Designing a minibinder for FlgM

The target was the flagellar biosynthesis protein FlgM from Escherichia coli: MAYHSPDVTLHYPYLRRMSWAQITAAAEDAEIHHDYARALILWQHAYHAATLTLNKNLAVAKIDFCIKRIRMHEQMSRIIRKTGTDEILNKAPSCFP

The starting minibinder was: VLLLAYLESDDEDTLRRGLREAVRFARRLVREDDDPSAAEDAEEFIDSIVAVAEEEARSGTATPENLKMYIGDVMLVILIFRARR

Predicted complex (target, then binder):
């Protein structure tokens, strides 16, 4: 089944003014900061804005990765709540940069 | 200490060995824990990481950056469950 990306500019109209290069740079910045919710929005717009198949395929792969990371962050949040280790969240982020 | 040495590598095979060792250690700690609810969630998280890493290997999309991130995620489980002992 072909991937369908929602038009996120309905909620983030400033994205309409951004070029592919600007959108992908912002998306990569979000990934560096582990803000996968923001990165997902930006890659969804990048998919919509892309004209080349290579760029659409890149955007799809990045969207999938962001969704998986969001789910993993939710799983880790549950572990932290159950174990009472909130302080560790502030000091031991996922491996980066 | 050993897991930190793996993180300094850009070699995919080295990083896969590091992830495998981290997972083995994390699973041992989790399975020895007295709280079955937290242990179940931790096993599910570890399984999710292993599944993603294996999918990336099969599809040829694995990167050293992602492998390092997965090692870090598993190390966080290790840190949490070791602190409980």
């Amino acid at each position: 089944m072909a991937y369908h990306s929602p038009d996120v500019t309905l909620h983030y109209p400033y994205l309409r003014r951004m070029s592919w290069a600007q959108i992908t740079a912002a998306a990569e910045d979000a990934e560096i900061h582990h803000d996968y919710a923001r990165a997902l929005i930006l890659w969804q717009h990048a998919y919509h804005a892309a004209t080349l198949t290579l760029n659409k395929n890149l955007a799809v792969a990045k969207i999938d990765f962001c969704i998986k990371r969001i789910r993993m962050h939710e799983q880790m949040s549950r572990i932290i709540r159950k174990t009472g280790t909130d302080e560790i969240l502030n000091k031991a982020p996922s491996c980066f940069p | 200490v050993l897991l930190l040495a793996y993180l300094e590598s850009d070699d995919e095979d080295t990083l896969r060995r590091g992830l495998r060792e981290a997972v083995r250690f994390a699973r041992r700690l989790v399975r020895e824990d007295d709280d079955p609810s937290a242990a179940e969630d931790a096993e599910e998280f570890i399984d999710s990481i292993v599944a993603v890493a294996e999918e990336e290997a099969r599809s040829g999309t694995a990167t050293p950056e992602n492998l390092k991130m997965y090692i870090g995620d598993v190390m966080l489980v290790i840190l949490i469950f070791r602190a409980r002992r």

All structures and binding effects here are computational predictions, with no experimental measurements behind them.

1. With phenylalanine in place of the binder's Met69 and methionine in place of Tyr70, the predicted interface was far worse than that of the starting design, our first parent. Met69, on helix 4, had rested against target Phe65 and Arg69, which Tyr70 only grazed. The variant could not be placed reliably; perhaps a rigid ring at 69 fitted poorly.

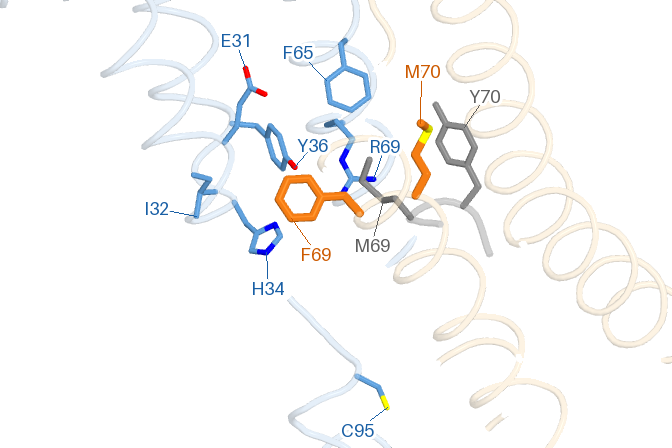
Phenylalanine in place of Met69 and methionine in place of Tyr70 near target Phe65 and Arg69, with old side chains gray, new ones orange and target residues blue. The close-ups each come from a single predicted structure, whose polar contacts are dashed; the text follows the consensus of the predictions, so the two can differ.

2. A variant with arginine in place of Met69 and leucine in place of Ile80 was predicted to bind far more weakly than the parent. Ile80, further along helix 4, had touched target Ile79, Thr83 and Thr85. No dependable pose emerged, possibly because the new arginine repelled target Arg69.

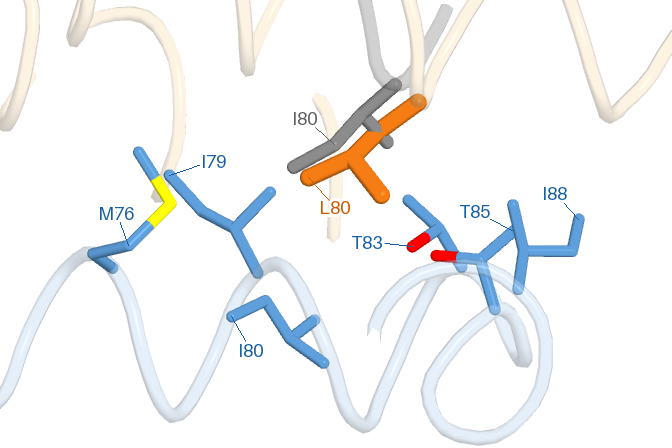
Leucine in place of Ile80, near target Ile79, Thr83 and Thr85.

3. Introducing phenylalanine in place of Ala42 and glutamine in place of Ile80 sharply lowered predicted affinity. Ala42, on helix 3, had just brushed target Ile79. Added bulk there or polarity at 80 might have disturbed this greasy patch, but the pose was too uncertain to tell.

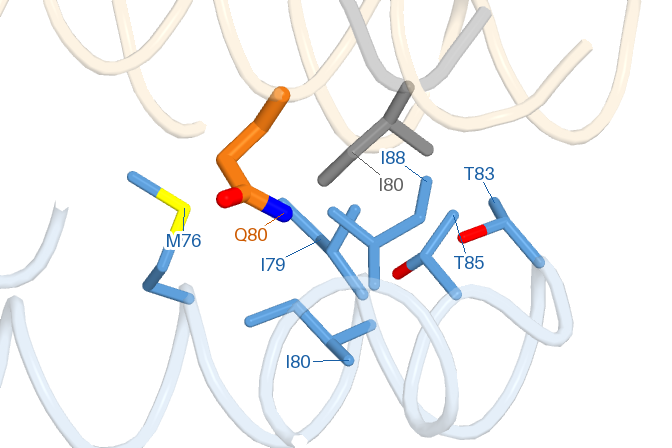
Glutamine in place of Ile80, near target Met76, Ile79 and Thr83.

4. With aspartate in place of Glu55 and lysine in place of Glu56, both on helix 3, the modelled interface was far worse. Glu55 had formed a salt bridge with target Lys68, while Glu56 skimmed target Phe65. The variant found no convincing pose; a positive charge near Lys68 may have been unwelcome.

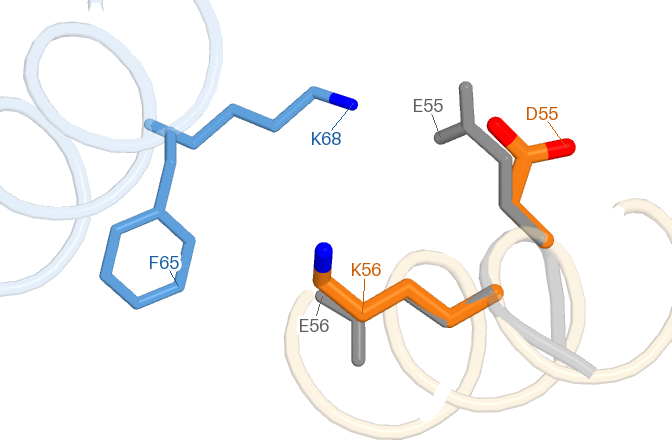
Aspartate in place of Glu55 and lysine in place of Glu56, laid onto the parent's pose near target Phe65 and Lys68.

5. Against the parent, valine in place of Ile80 with asparagine in place of Arg84 was expected to bind much more weakly. Both original residues had leaned on target Thr83. Shorter side chains might not reach it, though no reliable pose was available to check.

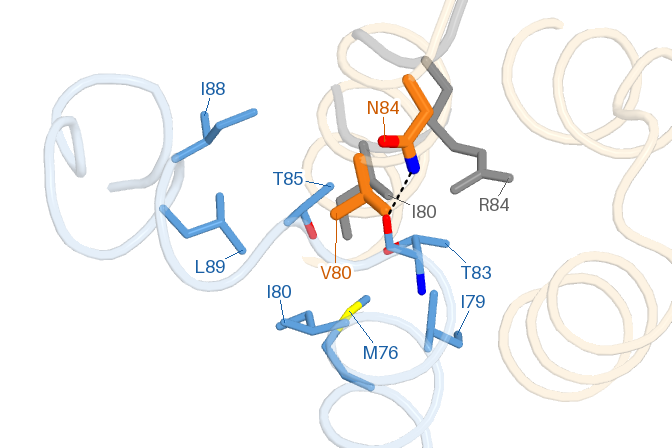
Valine in place of Ile80 and asparagine in place of Arg84, near target Ile79, Thr83 and Thr85.

6. Putting methionine in place of Phe45 and aspartate in place of Glu56 greatly reduced computed affinity. Phe45, on helix 3, had covered target Met72, Gln75, Met76 and Ile79. Losing that broad ring plausibly explains the uncertain pose, although Glu56 changed too.

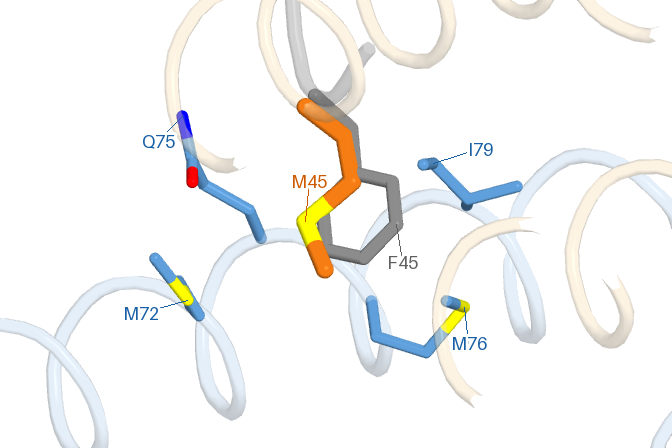
Methionine in place of Phe45, near target Met72, Gln75, Met76 and Ile79.

7. With threonine in place of Ser48 and asparagine in place of Val52, both on helix 3, the predicted interface was better. Thr48 kept serine's hydrogen bond to target Gln75. Val52 had touched target Met72, whereas Asn52 lay against target Lys68, arguably a better neighbor for a polar group. Binder Glu56 gained a salt bridge to Lys68, and binder Tyr70 and Asp73 reached Met72, though Met69 left target Arg69. This became the parent.

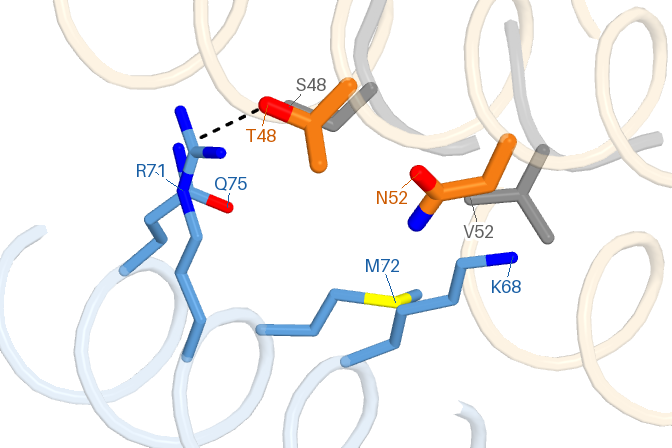
Threonine in place of Ser48 and asparagine in place of Val52, near target Lys68, Met72 and Gln75.

8. The variant with glutamate in place of Asp41 and valine in place of Gly72 was predicted to bind more weakly. On helix 3, the longer Glu41 kept aspartate's salt bridge to target Lys82 and added one to target Arg78. On helix 4, Gly72 had grazed target Pro97, while Val72 made no lasting contact. These contacts do not explain the loss.

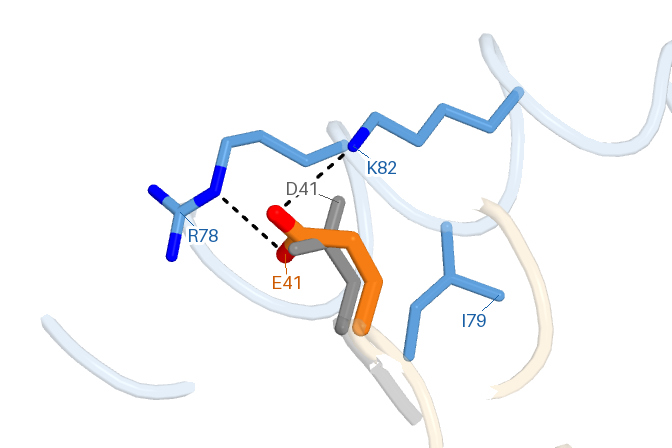
Glutamate in place of Asp41, near target Arg78 and Lys82.

9. Introducing isoleucine in place of Glu56 and leucine in place of Ala83 lowered predicted affinity. Leu83, on helix 4, settled against target Ile88, which alanine had hardly reached, but Ile56 gave up the salt bridge to target Lys68. Binder Ile49 and Asp73 also lost touch with target Met72, and binder Asn66 with target Phe65. These losses probably outweighed the new packing.

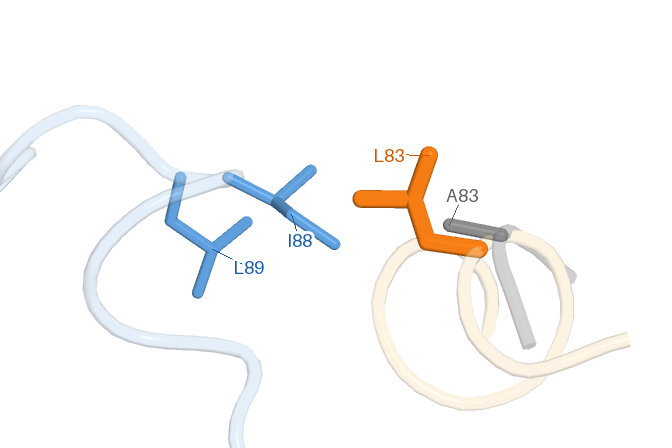
Leucine in place of Ala83, near target Ile88 and Leu89.

10. For alanine in place of Thr48 with glutamate in place of Asp73, the computed interface was worse. Alanine, lacking a hydroxyl, lost the hydrogen bond to target Gln75. Glu73, on helix 4, retained the salt bridge to target Arg69 but no longer touched target Met72. Either loss could have mattered.

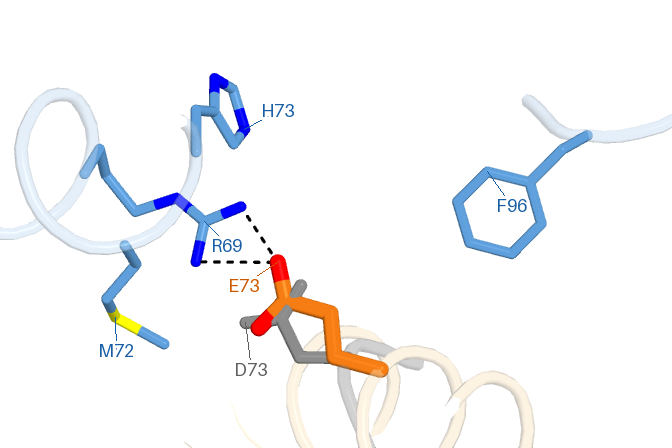
Glutamate in place of Asp73, near target Arg69, Met72 and Phe96.

11. With tyrosine in place of Asn66 and isoleucine in place of Leu76, both on helix 4, variant and parent were predicted to bind about equally. Tyr66 lay on target Phe65 as asparagine had, and Ile76 kept target Met76 while adding target Phe96. With no apparent benefit, the parent stayed.

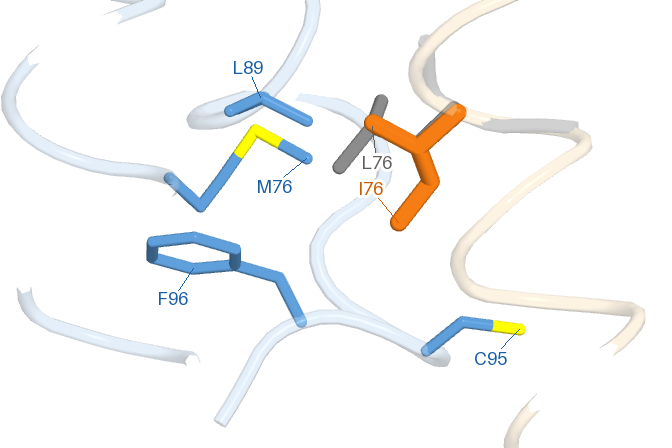
Isoleucine in place of Leu76, near target Met76 and Phe96.

12. Introducing aspartate in place of Glu55 and isoleucine in place of Met69 raised predicted affinity, and both were carried forward. The shorter Asp55 held its salt bridge to target Lys68 and, in this model, avoided the like charge of target Asp64. Ile69 stayed on target Phe65, joined by binder Tyr70, while binder loop residue Thr61 met target Ala61. Asp55 had also appeared in trial 4, so its partner or the earlier parent probably accounted for that result.

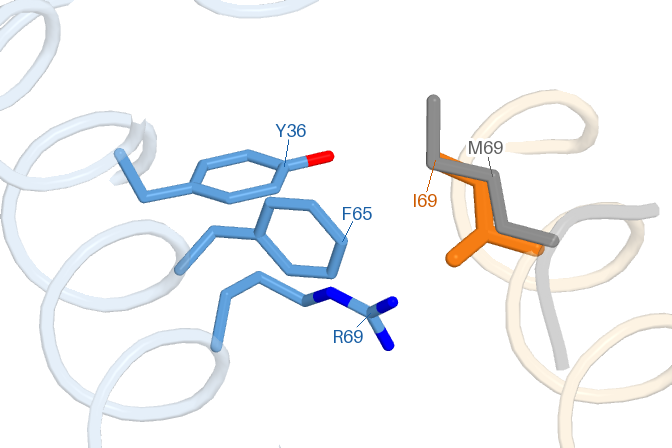
Isoleucine in place of Met69, near target Tyr36, Phe65 and Arg69.

13. With tryptophan in place of Ile49 and leucine in place of Phe81, the modelled interface was far worse. Ile49, on helix 3, had sat against target Met72; Phe81, on helix 4, only brushed target Ile79 and Thr83. No trustworthy pose emerged, perhaps because tryptophan crowded the space beside Met72.

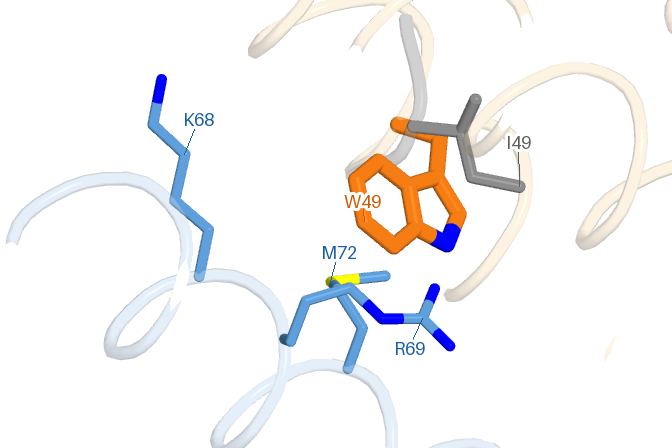
Tryptophan in place of Ile49, near target Lys68, Arg69 and Met72.

14. The variant with tyrosine in place of Asp41 and valine in place of Ile49 was predicted to bind more tightly, and became the parent. Tyr41 gave up the salt bridge but still lay along target Lys82, and the smaller Val49 kept target Met72. Binder Phe81 now pressed on target Thr83 and binder Arg84 hydrogen bonded to its backbone, hinting at a better seated helix 4, though binder Ile80 left target Met76.

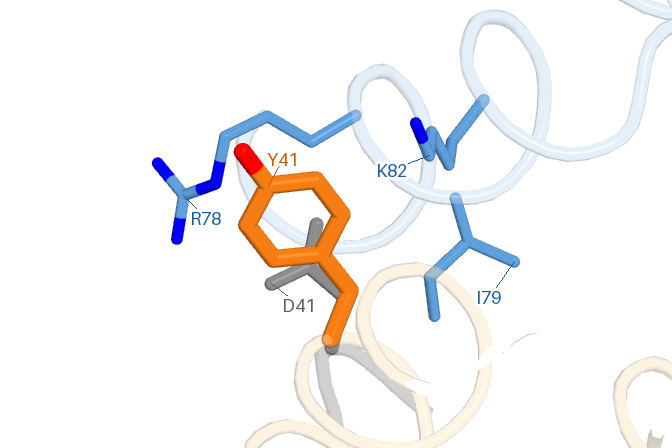
Tyrosine in place of Asp41, near target Arg78, Ile79 and Lys82.

15. Restoring aspartate in place of Tyr41, with alanine in place of Leu79, left predicted affinity about level, so the parent was retained. The salt bridge to target Lys82 returned, while binder Arg84 lost its hydrogen bond and binder Leu76 left target Phe96. Neither residue at binder position 79, on helix 4, held a target contact. Tyrosine therefore seemed dispensable, suggesting that Val49 contributed to the previous gain.

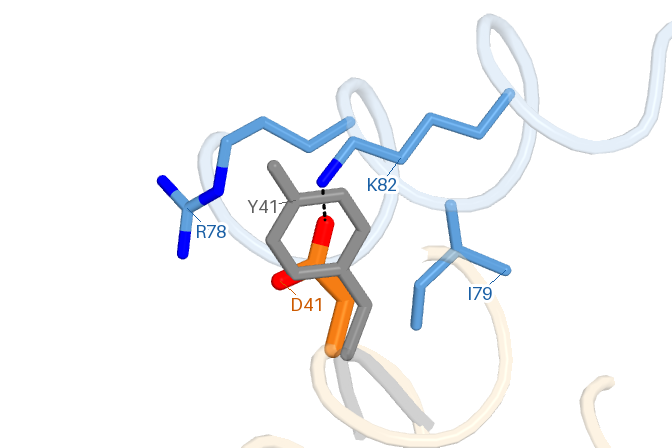
Aspartate in place of Tyr41, near target Arg78, Ile79 and Lys82.

16. With proline in place of Asp55 and arginine in place of Glu56, the predicted interface was far worse. Both salt bridges to target Lys68 vanished, neither new residue kept a contact, and the binder adopted a different pose. Proline may also have distorted helix 3.

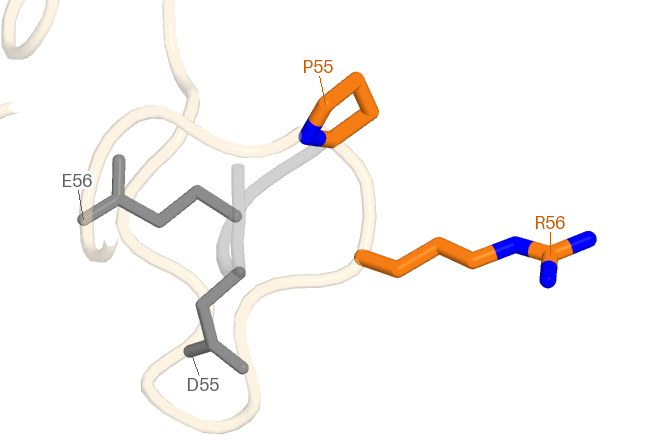
Proline in place of Asp55 and arginine in place of Glu56, with the parent laid onto the variant's pose and no target residue close enough to draw.

17. Against the parent, phenylalanine in place of Tyr41 with glutamate in place of Arg84 was expected to bind far more weakly. The pose shifted: Phe41 met target Lys68, Arg71 and Met72 instead of Lys82, and Glu84 lost hold of target Thr83. Glutamate cannot donate arginine's hydrogen bond to a backbone carbonyl, though that may be only part of the story.

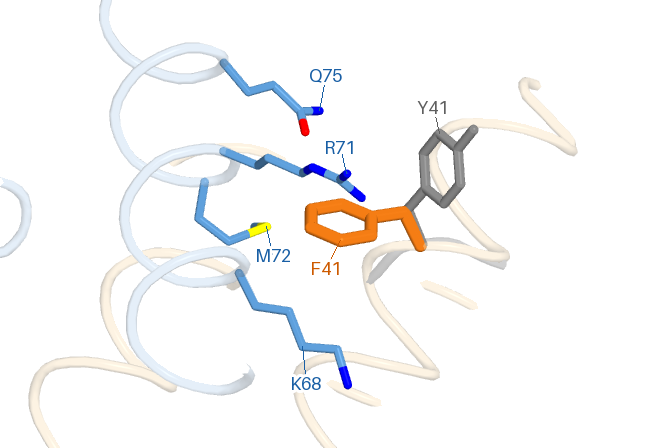
Phenylalanine in place of Tyr41, with the parent laid onto the variant's pose, near target Lys68, Arg71, Met72 and Gln75.

The best design came from trial 14. It carried Tyr41, Thr48, Val49, Asn52, Asp55 and Ile69, and was predicted to bind far better than the start, with a confidently modelled interface: VLLLAYLESDDEDTLRRGLREAVRFARRLVREDDDPSAAEYAEEFIDTVVANAEDEARSGTATPENLKIYIGDVMLVILIFRARR

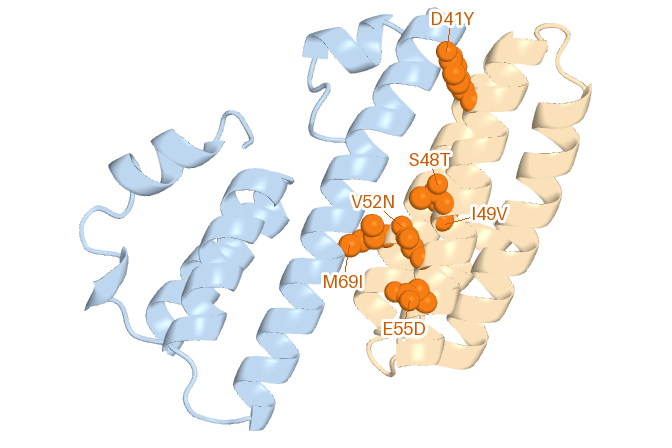
The final complex, with the target pale blue, the binder pale orange and side chains that differ from the start as orange spheres.

Substitutions always came in pairs, so lessons about single positions are inferences. On binder helix 3, the predictions favor an aromatic ring at 45 over target Met72, Met76 and Ile79, a hydroxyl at 48 for Gln75, and a compact hydrophobic residue at 49 beside Met72. Target Lys68 appears to suit asparagine at 52 and acids at 55 and 56, although Asp55 ended up near target Asp64 again. Position 41, facing target Lys82, accepted tyrosine or aspartate.

On helix 4, the predictions favor isoleucine at 69 and tyrosine at 70 against target Phe65, aspartate at 73 for target Arg69, and leucine or isoleucine at 76 on target Met76. Binder Ile80, Phe81 and Arg84 seem worth keeping around target Thr83. They argue against tryptophan at 49, a ring or positive charge at 69, proline at 55, positive charge at 56 and an acid at 84.